# Tuning a minibinder against ferrous iron transport protein A

The target is ferrous iron transport protein A from Eubacteriales: MNCTLDTLMQGKRGLVTELYTQGAMRRRLMDLGITPGTQIEALFRGTRGGMTAYLIRGTVIALRPEDARAVRVQTCENTSGAHENTSR

The starting minibinder: SPDNLYLKIRVGDEEFLVPLASPPRRRRRDRTIFRVKVLGRSEDGEVFDLDFVVEISPDGTLTPRRRATGDDPRARDARVEAITAEEALRAQ

In silico complex, binder last:
């Protein structure tokens, strides 16, 4: 399931797929480790426009909703891991 | 217990909360340390980041401190405070 990072529920994890921002903001997000292929967990979701704390590669990063909205994530659904095909 | 505490961080007119119980902690000798980075925006749209460290002593004492970041003057005005979960709910 694909969503924007600002909609990720507290305690849930997502995999960054894409950034919908340009220029200095894009570079800063990537410098903070928000890059395609990185796992993000929402730690404390702010209400009424407050910042949300995210866990990224062992560091807590706080983002405003409008900045988090620029980050596309794929959430983990309740599917078993990939099955290997028969060997041979 | 740090499970019931949050960091309240203020930068100018902006405020946000970081739960102390959720992030993985890094150990350093007999202390627990975690880092928080804040991505902020000035009124003119310039992006900046602030870097904070919280140390948790073996006896459970919390020592929040700001790390210096670049030339941004807002980093010098940032304030860090540890608050209870009850206070955090009222502050949202």

All structures and outcomes here are computed rather than measured, so read each effect on binding as a prediction.

## The binder's pairing strand and its neighbours

Q: What is the expected outcome of swapping binder Lys37 to Thr and Leu39 to His, with the starting design as the reference (the best design so far)?

A: Binding is likely to be greatly impaired. In the reference, both residues hydrogen-bond to a target strand, backbone to backbone, and Leu39 nestles among target Met25, Arg28, Leu29, Leu32 and Leu63. The mutant cannot be placed reliably on the target. A polar histidine may suit that largely greasy pocket poorly, though neither swap is tested alone.

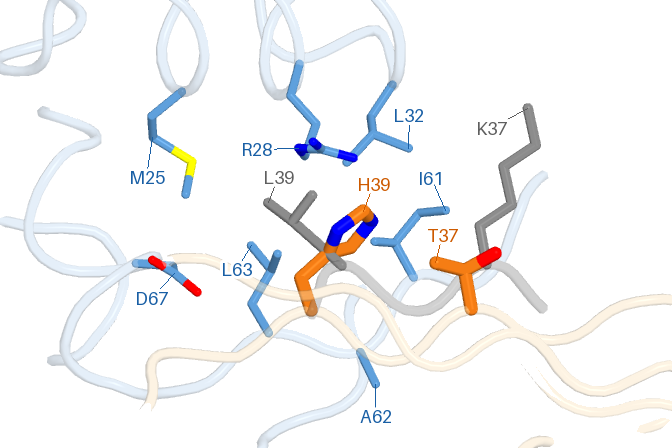
Binder Leu39 to His and Lys37 to Thr, with old side chains gray, new ones orange and target residues, including Met25, Leu32 and Leu63, blue. The close-ups each come from a single predicted structure, whose polar contacts are dashed; the text goes by what most predictions agree on, which may be fewer bonds.

Q: Could you say whether binder Val38 to Trp with Arg41 to Phe is favourable for binding?

A: No, it is predicted to be unfavourable. Val38 rests against target Met51 and Ala62, while Arg41 forms a salt bridge with target Asp67. Tryptophan may be too bulky, and phenylalanine has no charge to offer. With no trustworthy bound arrangement for this mutant, both explanations remain guesses.

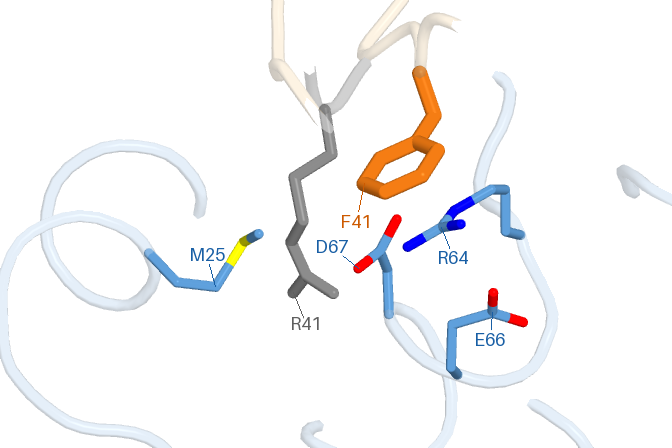
Binder Arg41 to Phe, beside target Met25, Arg64, Glu66 and Asp67.

Q: Is the interaction likely to be reinforced by swapping binder Ser42 to Glu?

A: Yes, likely strongly reinforced, and this mutant becomes the reference. Neither serine nor glutamate keeps a lasting hold on the target, so direct contacts do not explain the gain. Elsewhere, binder Phe48 now leans on target Arg64, which may reflect an indirect effect.

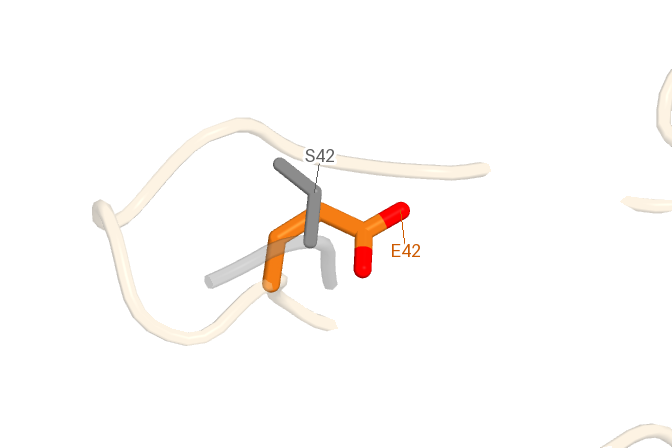
Binder Ser42 to Glu, with no target residue near enough to draw.

Q: For binding, is the binder's Arg41 to Pro mutant an upgrade or a downgrade?

A: A predicted downgrade. In this reference, Arg41 hydrogen-bonds to target Thr21, lies along Met25, pairs with Asp67 and makes a backbone hydrogen bond to Arg64. Proline merely touches target Arg64, and binder Phe48 loses its contact there. Binder Glu42 gains a hydrogen bond to the backbone of target Met25, apparently too little to compensate.

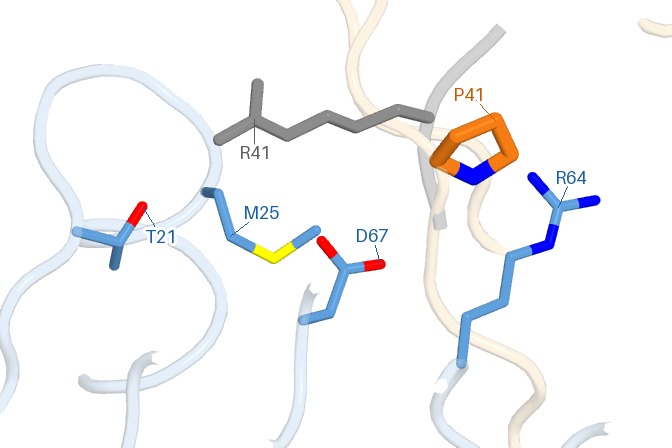
Binder Arg41 to Pro, with target Thr21, Met25, Arg64 and Asp67.

Q: Would you expect binder Arg41 to His with Val47 to Phe to destabilise the complex?

A: No, stability likely stays about the same, and the reference is kept. Histidine gives up target Thr21 and Asp67 but retains Met25 and the backbone hydrogen bond to Arg64. Phe47 covers target Ala24, Met25 and Arg28, as valine does. The salt bridge may be dispensable here, or the larger ring at position 47 may offset its loss.

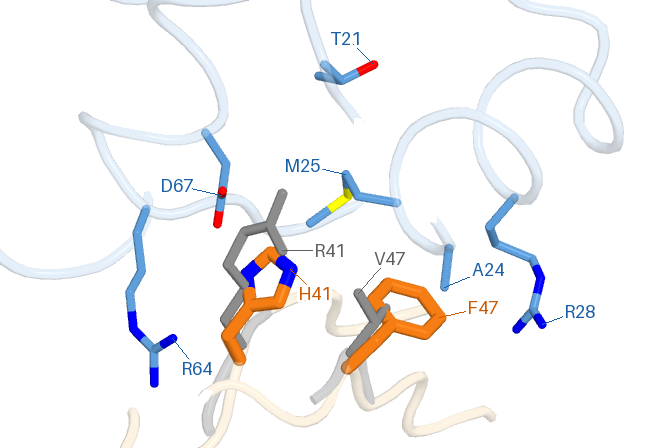
Binder Arg41 to His and Val47 to Phe, near target Thr21, Ala24, Met25, Arg28, Arg64 and Asp67.

Q: Suppose the binder carried Lys37 to Met and Arg41 to Pro. Would it bind more poorly?

A: Yes, it is predicted to bind far more poorly. Methionine preserves lysine's contacts with target Leu32 and Thr59, along with the strand pairing. Proline replaces arginine's network with a glancing touch on target Arg64, and binder Glu14, Ser22 and Pro24 also lose contacts. The drop exceeds that of proline alone, so methionine may add a cost that its own contacts do not reveal.

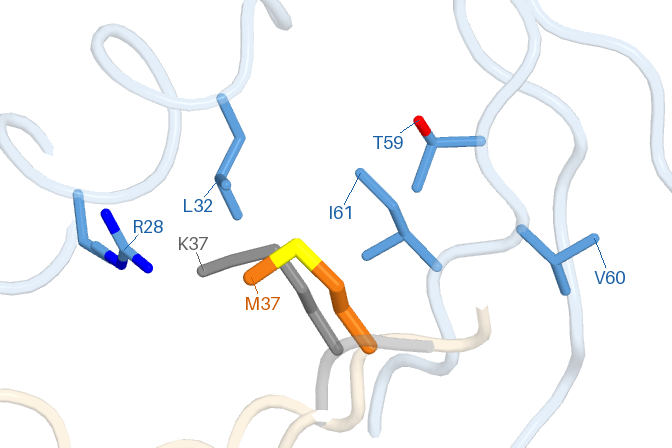
Binder Lys37 to Met, near target Leu32, Thr59 and Val60.

Q: How should binder Val18 to Met with Arg41 to Lys compare with the reference?

A: Binding is likely to be much weaker. Met18 sits on target Val60 just as valine does. Lysine still meets target Met25 and makes backbone hydrogen bonds to Arg64 and Asp67, but the salt bridge and the bond to target Thr21 disappear. Positive charge alone may not replace arginine's broad hydrogen-bonding tip, although Met18 could share the blame.

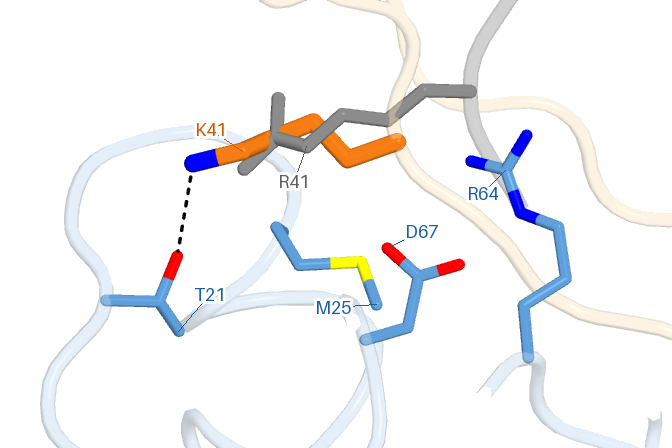
Binder Arg41 to Lys, with target Thr21, Met25, Arg64 and Asp67.

## Around target Arg64 and Met51

Q: Would you call binder Val47 to Ile with Phe48 to Tyr a favourable change?

A: No, the prediction is unfavourable. Isoleucine keeps target Met25 and Arg28 but loses Ala24, and tyrosine fails to hold phenylalanine's contact with target Arg64. Binder Leu39 and Arg41 shed contacts too. Each swap adds very little bulk, yet together they seem to disturb the fit of the neighbouring strand.

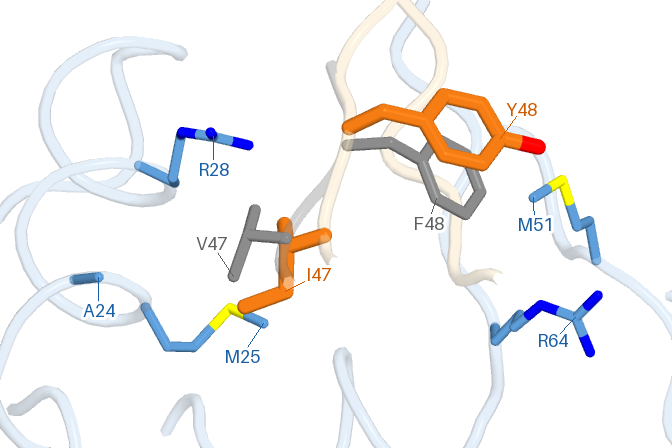
Binder Val47 to Ile and Phe48 to Tyr, with target Ala24, Met25, Arg28, Met51 and Arg64.

Q: Are binder Phe16 to Leu and Phe48 to Ile likely to reinforce the interaction?

A: No, they likely undermine it severely. Leu16 keeps target Met51 and Ala62 and adds Thr52 and Ala53, but Ile48 lets go of target Arg64. The backbone hydrogen bond between binder Arg35 and target Val60 also disappears. The lost rings or the shortened strand pairing may outweigh the new contacts.

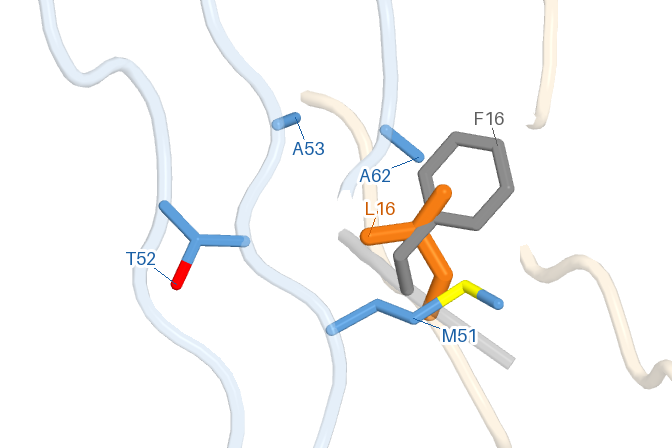
Binder Phe16 to Leu, against target Met51, Thr52, Ala53 and Ala62.

## The patch around target Phe44

Q: Is the mutant with binder Arg26 to Thr and Leu89 to Tyr an upgrade or a downgrade?

A: A predicted upgrade, and both swaps enter the reference. Leu89, on a helix near the binder's end, has no stable target contact, whereas tyrosine rests against target Phe44 and hydrogen-bonds to Gln10. An aromatic ring with a polar tip plausibly suits that mixed surface. Position 26 has no lasting contact before or after, so Tyr89 is the likelier contributor, though the two are not separated.

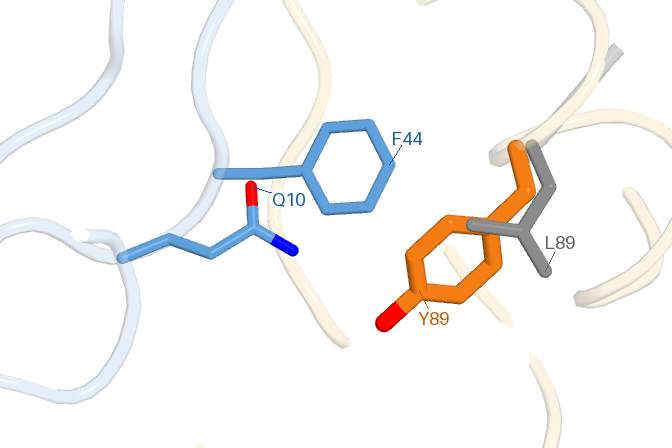
Binder Leu89 to Tyr, beside target Gln10 and Phe44.

Q: Would you expect binder Ser22 to Tyr with Gln92 to Ser to destabilise the complex?

A: Yes, it is likely destabilised. Tyr22, in a loop, keeps target Leu43 and adds Glu41. At the binder's tip, Ser92 still touches target Phe44 but lacks glutamine's hydrogen bonds to target Gln10 and the Arg45 backbone, perhaps because it is too short. Binder Tyr89 loses its bond to target Gln10 as well.

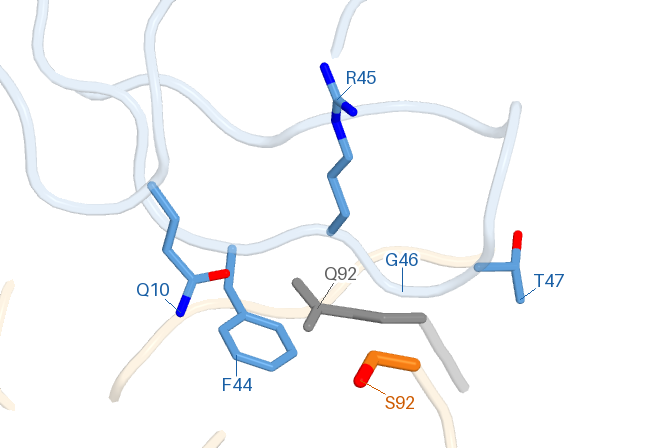
Binder Gln92 to Ser, near target Gln10, Phe44 and Arg45.

## The target's helices and the flanks of the paired strands

Q: Suppose binder Arg41 to Pro were made in the reference that now carries Tyr89. Would it be a poorer binder?

A: Yes, a poorer one is expected. Proline only grazes target Arg64, giving up the backbone hydrogen bond, the contact with target Met25 and the bridge to Asp67. Binder Val47 and Phe48 also lose contacts, and gains at binder Pro19, Val36 and Leu39 do not appear to make up the difference.

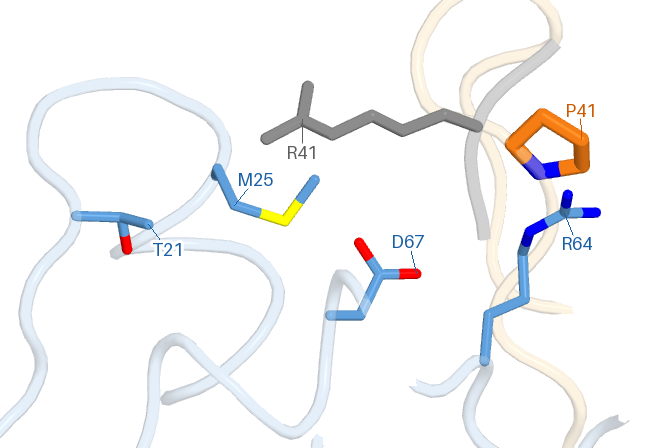
Binder Arg41 to Pro, beside target Thr21, Met25, Arg64 and Asp67.

Q: What binding outcome is expected from binder Asp49 to Met?

A: Likely one comparable to the reference, which keeps Asp49. Aspartate touches target Arg28 and forms a salt bridge with it. Methionine stays against that arginine and also reaches target Leu32, suggesting a roughly even trade of charge pairing for hydrophobic contact.

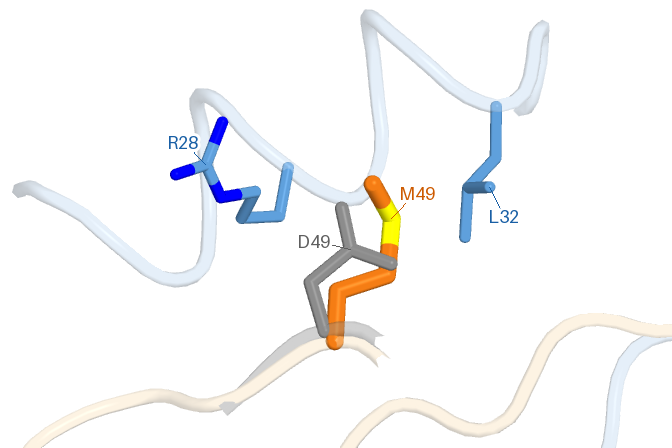
Binder Asp49 to Met, with target Arg28 and Leu32.

Q: Could you say whether binder Glu14 to Arg with Phe48 to Tyr favours binding?

A: No, it is computed to be highly unfavourable. Glu14 touches target Met51 and forms a salt bridge with target Arg64, on which Phe48 also rests. Neither replacement engages the target steadily. The binder shifts, and its Tyr6 and Leu17 leave target Phe44. Repulsion between the new arginine and target Arg64 is plausible, but Tyr48 also appears in an earlier mutant predicted to be weaker.

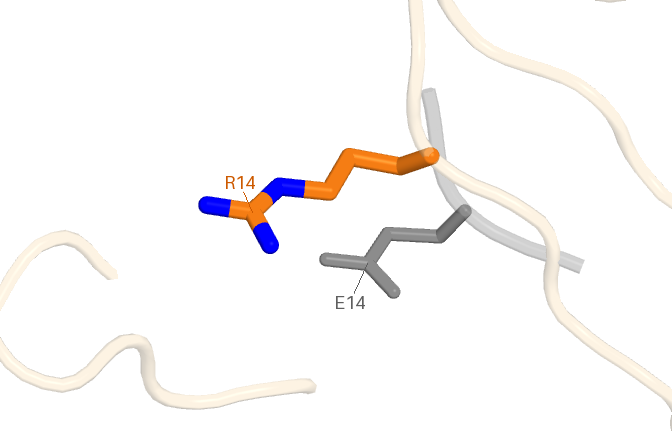
Binder Glu14 to Arg, with the old binder laid onto the new pose and no target residue near enough to draw.

Q: Is the interaction likely to be reinforced by binder Glu14 to Leu and Lys37 to Val?

A: Yes, likely reinforced, and the reference takes both swaps. Leu14 gives up the salt bridge with target Arg64 but stays on Met51. Val37 loses target Thr59 while keeping Leu32 and the backbone bonds to Val60 and Ala62. No new contact explains the gain. Nonpolar side chains may better match target Met51 and Leu32, and valine generally favours strands, but neither swap can claim the credit alone.

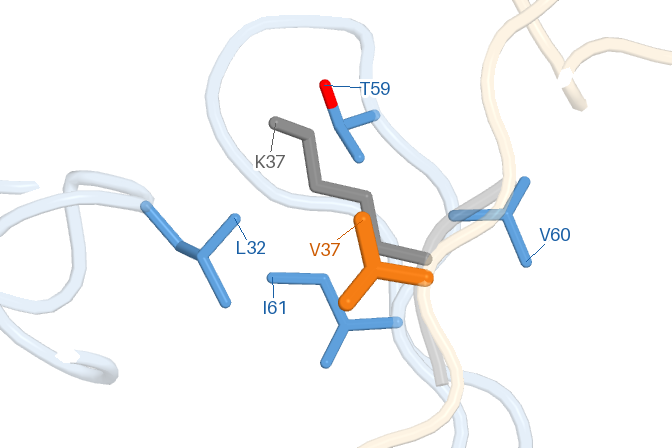
Binder Lys37 to Val, near target Leu32, Thr59, Val60 and Ile61.

Q: With Leu14 and Val37 in the binder, is Arg41 to Pro an upgrade or a downgrade?

A: A large predicted downgrade. Arginine's links to target Thr21, Met25, Arg64 and Asp67 shrink to simple contact with Arg64. The binder shifts, and its Leu14, Phe16 and Leu17 lose contacts. Proline has no charge, little reach and no backbone NH to donate, which may explain why it fares badly in every background tried.

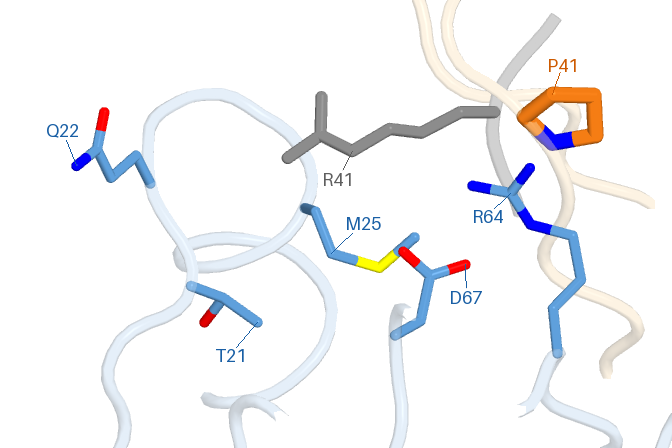
Binder Arg41 to Pro, among target Thr21, Gln22, Met25, Arg64 and Asp67.

## The whole interface

The best design overall carries Glu14 to Leu, Arg26 to Thr, Lys37 to Val, Ser42 to Glu and Leu89 to Tyr. It is predicted to bind far better than the start, and its interface is modelled with confidence.

Its sequence: SPDNLYLKIRVGDLEFLVPLASPPRTRRRDRTIFRVVVLGREEDGEVFDLDFVVEISPDGTLTPRRRATGDDPRARDARVEAITAEEAYRAQ

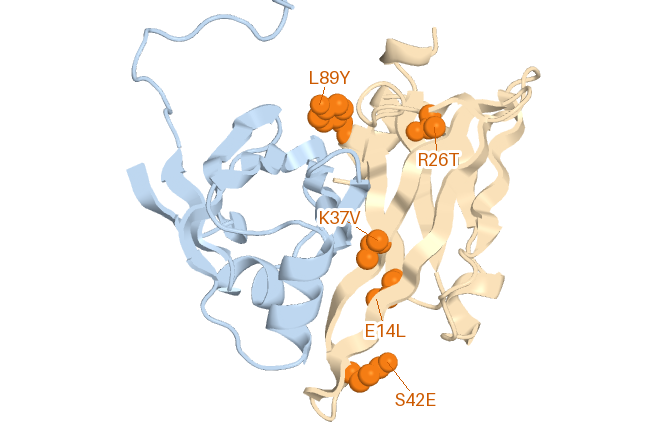
The final complex, with the target pale blue, the binder pale orange and side chains that differ from the start as orange spheres.

The predictions favour a binder strand whose backbone, at positions 35, 37 and 39, pairs with target Val60 and Ala62. Along it, nonpolar binder Val37, Val38 and Leu39 cover target Leu32, Met51 and the pocket around Met25. Arginine is the best-supported choice at binder position 41, where it reaches target Thr21 and Asp67, although histidine is tolerated alongside Phe47. Glutamate is strongly favoured over serine at binder position 42, for reasons that remain unclear.

On the flanks, the predictions favour hydrophobic binder Leu14 and Phe16 over target Met51, and binder Phe48 against target Arg64. Target Phe44 and Gln10 appear to suit side chains that can both pack and hydrogen-bond, as binder Tyr89 and Gln92 do. Binder position 49 accepts either aspartate or methionine.

The clearest thing to avoid in the binder is proline at 41. Evidence from paired swaps, which is less certain, also argues against histidine at 39, tryptophan at 38, lysine or phenylalanine at 41, arginine at 14, tyrosine or isoleucine at 48, and a short serine at 92.